The target, a bacteriocin from an Oscillospiraceae bacterium: MKKQFVKGILAATLAFATVLSVPQGSFLGAKSDNTIIAYAACSHNYRHYGTWTRWSVVRYLGPEKYQTETIGGKRYRCYYRYALLKRLYCSTCVNCGYQDTAHPLNSETKKDWVLISKKRI

The starting design, an 80-residue minibinder with three helices: NEELEEIKDFYKIMQLFAIKILKTDDDDDLEHIARNAYMSLKMFKKKFKNNKKLNKIIKKILKIQKKGLEIIIEMKLEKQ

Predicted starting complex, target first:
């Protein structure tokens, strides 16, 4: 319930931005192209727009370590490795959301612990 | 008009993010999509800095999106 409520608010707010921005009149032509174009069918239009990729492990920096954690009232042994992580800022299609990861515009790195596995104890 | 084309792009991108958010069940994917939506809004706020009406609307949307992202992160931590 909490998750679906938050998703609804976020989505509705983004969708209503378009309505609120043109209440009187400069309607942006034929509306509602609600169709998501599959990546392979899209001619891609980047228009100087970009988004970040997920953080990916470049390499692990040390051995696996664990700690005990209580999650939802249950005890787990959680195994982590310290890692060098990288993400890319990539041109992103305004029509379908495809990211051009082959030609990144920028990158960011960080070192952090990455969860490898967990076992209920 | 170049600004009008940029506004059309903004609308398309916001609609794309709204659909992605609604279709996403995985918590990590949801956080990723919501974070990119937030960062894209910040970029468009900067791009439309000279359009006071649109900039004001984007500021309001940013507040809501930031709070929603914080709630998503909190839900993930409680579930972890």

The site has two parts. One is a target helix that begins with lysines K2, K3 and K7 and continues along a largely nonpolar face, including L10 and L14. The other is a patch of strands and loops carrying R47, Y49, W52, R54 and V94. All structures and outcomes here are computed, and none has been checked by experiment.

What happens when the binder takes Y11→H, I13→M and H32→Y? Predicted affinity hardly moves, so the starting design remains the parent, the best design so far. H11 adds hydrogen bonds to the target's T18 backbone and S21, and Y32 to its W52 backbone and Q99. M13 loses contact with target Y49, so gains and losses may cancel.

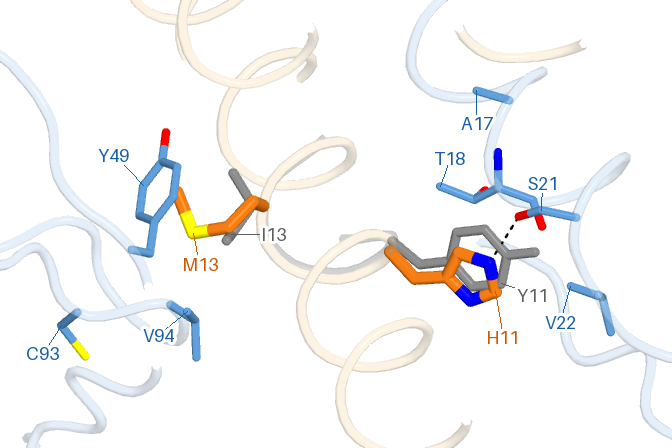
Y11→H and I13→M near target T18, S21, Y49 and V94, with old side chains gray, new ones orange and target residues blue. Here and below, any dashes link polar atoms that lie close in one sampled model; the description keeps to bonds found in a majority of the models.

How about I13→F, N36→F and G68→V? Predicted affinity falls steeply, and the mutant cannot be placed reliably on the target. In the parent, N36 lies against target T51 and hydrogen-bonds to the W52 backbone. A phenylalanine side chain cannot make that bond, though any of the three mutations could be responsible.

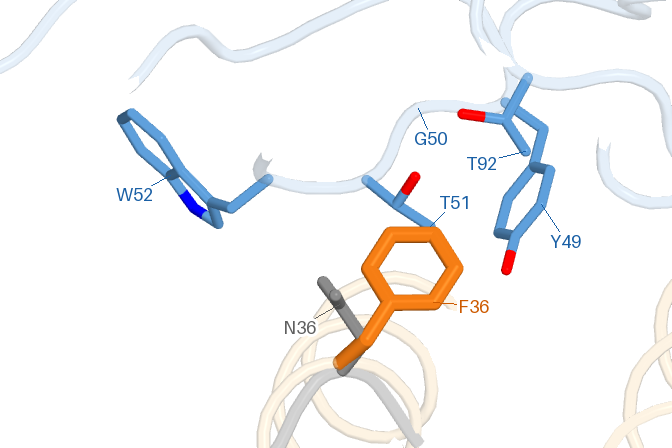
N36→F laid onto the parent's pose, near target Y49, T51 and W52.

What do K8→R, I21→K and L54→M do together? They bring a large fall in predicted affinity and leave the binding geometry uncertain. The parent's I21 rests against target K7 and L10, so a lysine there might put charge beside both a like charge and a greasy side chain.

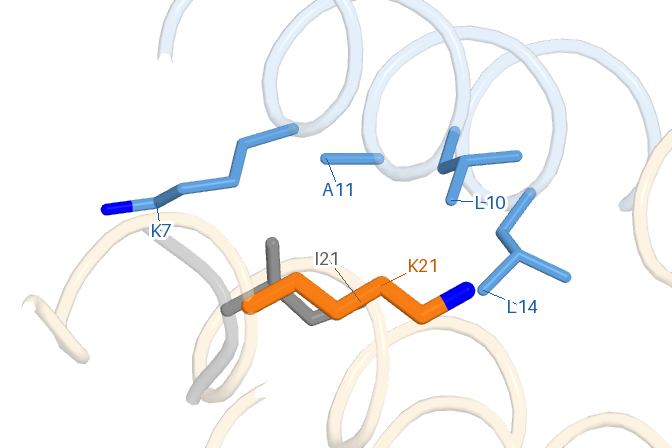
I21→K with target K7, L10, A11 and L14.

Does L16→I matter on its own? Predicted affinity stays level, and the parent is unchanged. Leucine touches target C96, while isoleucine also reaches I36 and G97, but the wider contact brings no clear benefit.

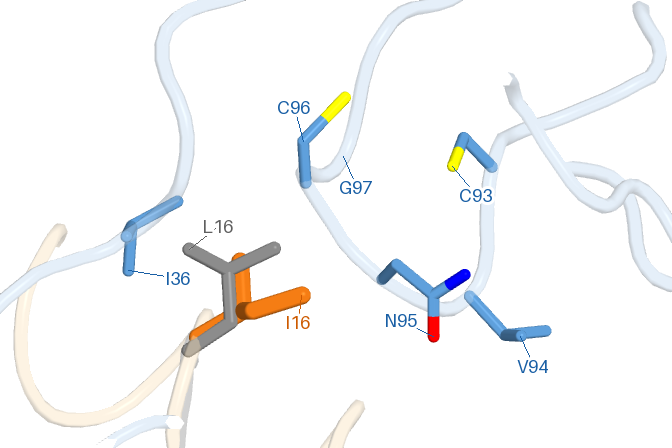
L16→I beside target I36, C96 and G97.

What follows from Y11→H, I19→K and Q65→F? Predicted affinity rises, and this mutant becomes the parent. H11 again hydrogen-bonds to target T18 and S21, and K19 trades packing against target I36 for a bond to the N34 backbone. F65 gives up glutamine's bond to the target's L10 backbone but lays a ring against L10 and L14, plausibly a better match for those leucines. No single mutation can take the credit.

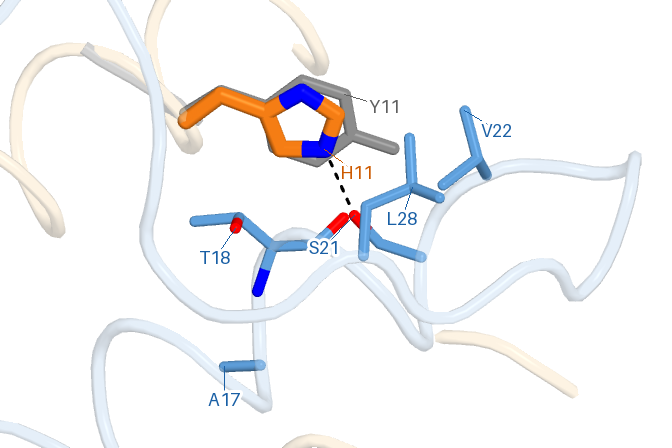
Y11→H among target T18, S21 and V22.

Where do Q15→R, L16→I and H32→N lead? To a rise in predicted affinity, so all three are carried forward. R15 exchanges a hydrogen bond to target S32 for contact with T18, and I16 lies along target N95, C96 and G97. The small, polar N32 bonds to the target's W52 backbone, while nearby binder D28 gains a salt bridge to target R54. Since L16→I alone made little difference, the other two mutations or the combination probably matter more.

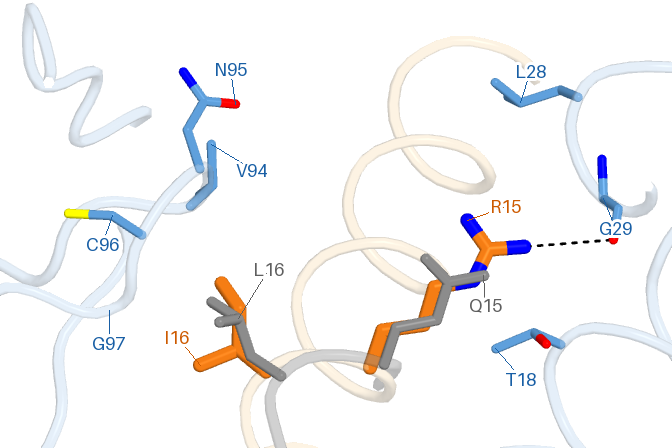
L16→I and Q15→R with target T18, N95, C96 and G97.

How does the binder respond to D9→Y, K23→Y and L77→S? Its predicted affinity is about the same, and the parent stays. Y9 replaces a salt bridge to target R47 with hydrogen bonds to N45 and R47 and packing against V94, perhaps an even trade. Y23 finds no lasting partner, and S77 makes a backbone hydrogen bond with target K118.

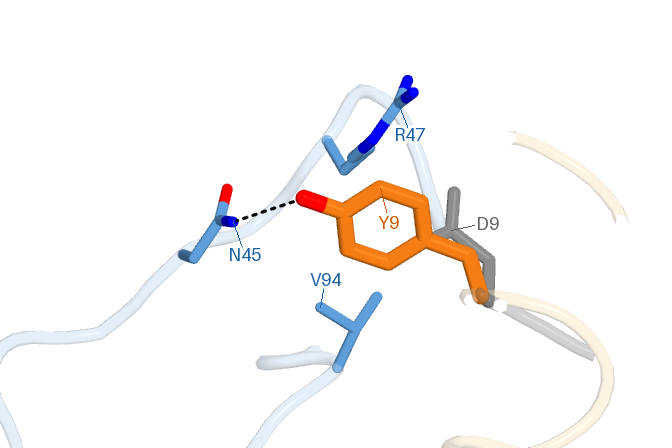
D9→Y next to target N45, R47 and V94.

What about K8→R alone? Predicted affinity holds steady, and the mutation is not kept. Neither side chain contacts the target consistently. This suggests that the earlier fall involving K8→R owed more to I21→K or L54→M.

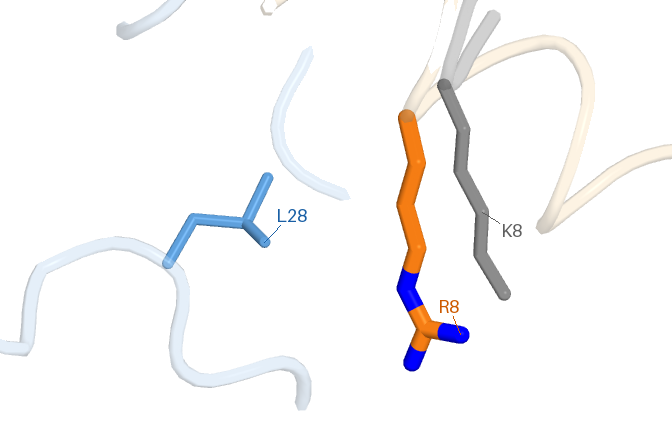
K8→R with target L28.

What comes of R15→Q, F17→V and G68→F? Predicted affinity falls. Q15 only grazes target T18, V17 meets target L14, and F68 settles against target V6, I9 and L10. Elsewhere, binder I16, L30 and M43 lose contact with target G97, K3 and Y49, respectively. A bulky ring in place of glycine may shift the binder, though that mutation is not tested alone.

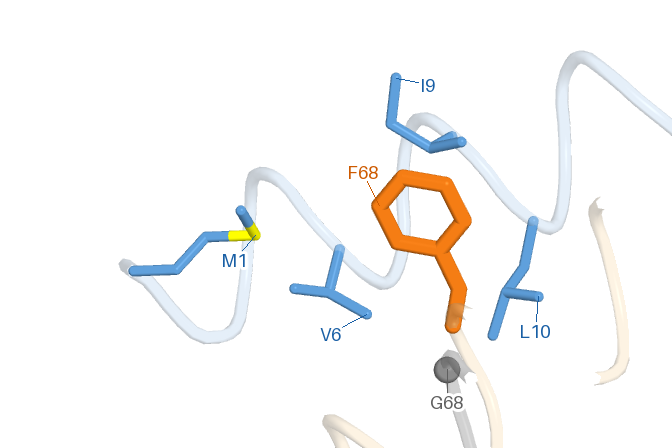
G68→F beside target V6, I9 and L10.

And D28→N, L30→W and Q80→F? This mutant's predicted affinity falls below the parent's. Neutral N28 loses the salt bridge to target R54, and binder N32 loses its bond to the target's W52 backbone. W30 touches target K7 and L10 instead of K3 and K7, while F80 has no stable contact. The loosening around W52 and R54 is a plausible cause.

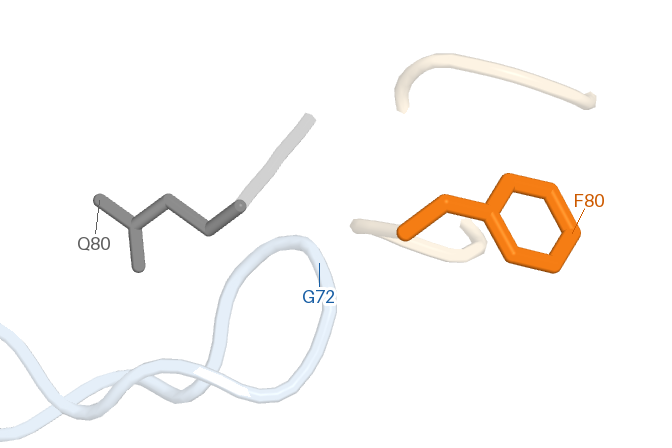
Q80→F near target G72, with the old binder laid onto the new pose.

What does I13→F do by itself? It leaves predicted affinity much as it was and is set aside. The ring keeps isoleucine's contacts with target Y49 and V94 and adds T92 and C93, but binder S40 loses its hydrogen bond to Y49. With phenylalanine tolerated here, N36→F and G68→V become likelier causes of the earlier steep fall.

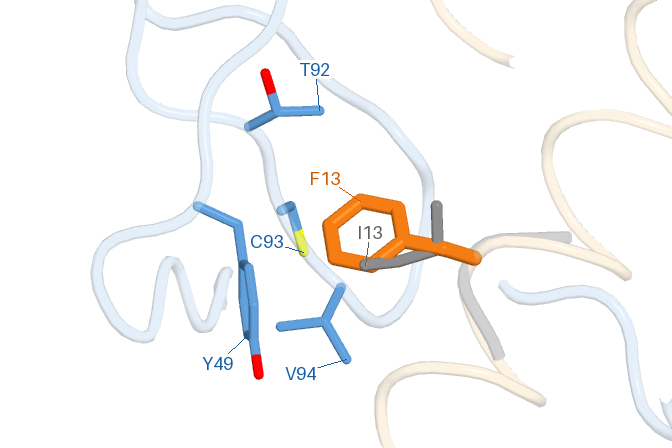
I13→F among target Y49, T92, C93 and V94.

What if I13→F comes with I16→F and D29→E? Predicted affinity falls sharply. F13 still meets target Y49 and V94, and F16 keeps target C96 and G97 but loses N95. The longer E29 retains a salt bridge to target R54, while binder D28 loses its own. Crowding at binder position 16 or 29 may contribute, but these modest changes do not fully explain so large a fall.

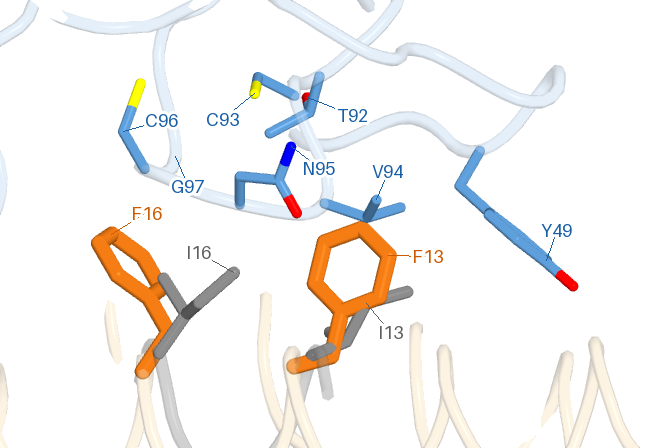
I16→F and I13→F with target Y49, V94, N95 and C96.

How do F10→I, N36→M and L41→M fare? The fall in predicted affinity is large, and no dependable complex emerges. The parent's F10 lies lightly against target A17 and S21, and its L41 against target L14. Both mutants that give binder position 36 a nonpolar side chain fare badly, hinting that its bond to target W52 matters, although neither isolates it.

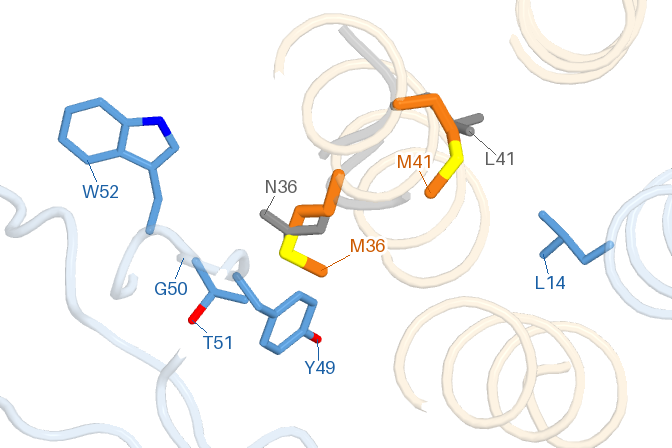
N36→M and L41→M near target L14, T51 and W52.

What is the effect of D9→I, H11→Q and R15→Q? There is little change in predicted affinity, so the parent stands. I9 gives up the salt bridge but lies against target R47 and V94. Q11 reproduces histidine's hydrogen bonds to target T18 and S21, suggesting that either polar side chain can serve. Q15 only brushes the target.

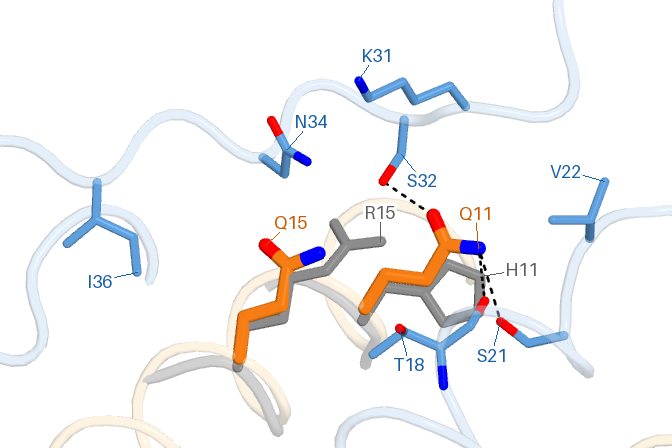
H11→Q and R15→Q with target T18, S21 and N34.

Does R15→W make a difference? Predicted affinity is essentially unchanged, and arginine stays. Tryptophan keeps the contact with target T18, adds a hydrogen bond to it and reaches target A15. Binder position 15 seems to accept quite different side chains.

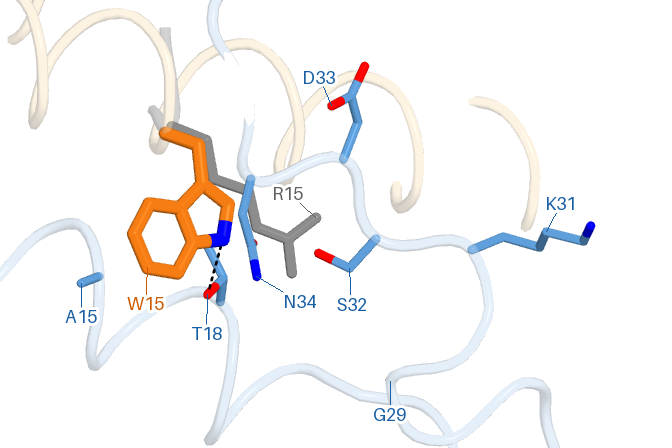
R15→W beside target A15 and T18.

What happens with I71→E? Predicted affinity rises, and the mutant becomes the parent. Isoleucine simply rests against target V6, whereas glutamate keeps that contact and adds a salt bridge to target K2. Its carbon stem and charged tip appear to suit a spot where nonpolar surface meets lysine. A few contacts shift elsewhere, but the gain traces to this one mutation.

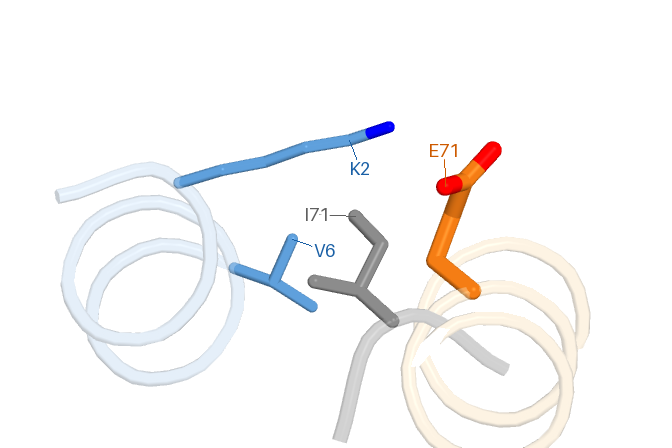
I71→E with target K2 and V6.

The best design carries Y11→H, Q15→R, L16→I, I19→K, H32→N, Q65→F and I71→E. Its predicted affinity is far above that of the start, and its interface is modelled with confidence.

Its sequence: NEELEEIKDFHKIMRIFAKKILKTDDDDDLENIARNAYMSLKMFKKKFKNNKKLNKIIKKILKIFKKGLEEIIEMKLEKQ

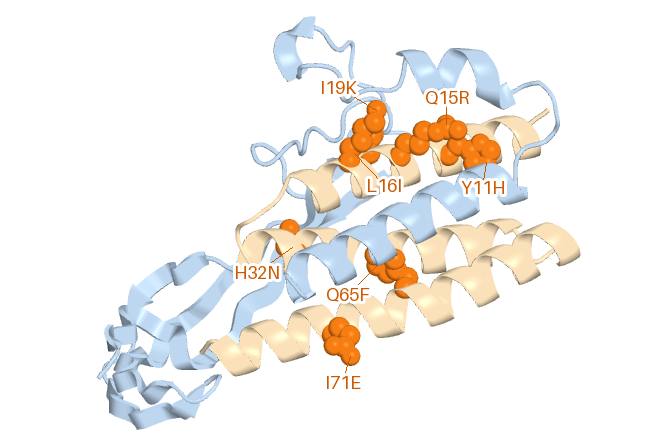
The whole final complex, with the target pale blue, the binder pale orange and side chains that differ from the start as orange spheres.

Along the target helix, the predictions favor nonpolar binder residues, with M14, I21, F65 and I72 covering the face formed by target V6, L10 and L14. They favor polar partners at either end: glutamate at binder position 71 for target K2, and histidine or glutamine at position 11 for target T18 and S21.

On the strands and loops, they favor asparagines at binder positions 32 and 36 for the target's W52 backbone, and aspartates at 28 and 29 for target R54. Binder position 13 suits a nonpolar side chain against target Y49 and V94, position 16 leucine or isoleucine beside target C96, and position 19 a lysine reaching the target's N34 backbone. Binder positions 8, 9 and 15 look permissive.

The changes to avoid in the binder, all inferred from combined mutations, are a nonpolar residue at 36, lysine at 21, loss of the charge at 28, and extra bulk at 16, 29, 30 or 68. Added contact alone often leaves predicted affinity flat, while the clearest single gain comes from pairing a target charge and keeping the packing beside it.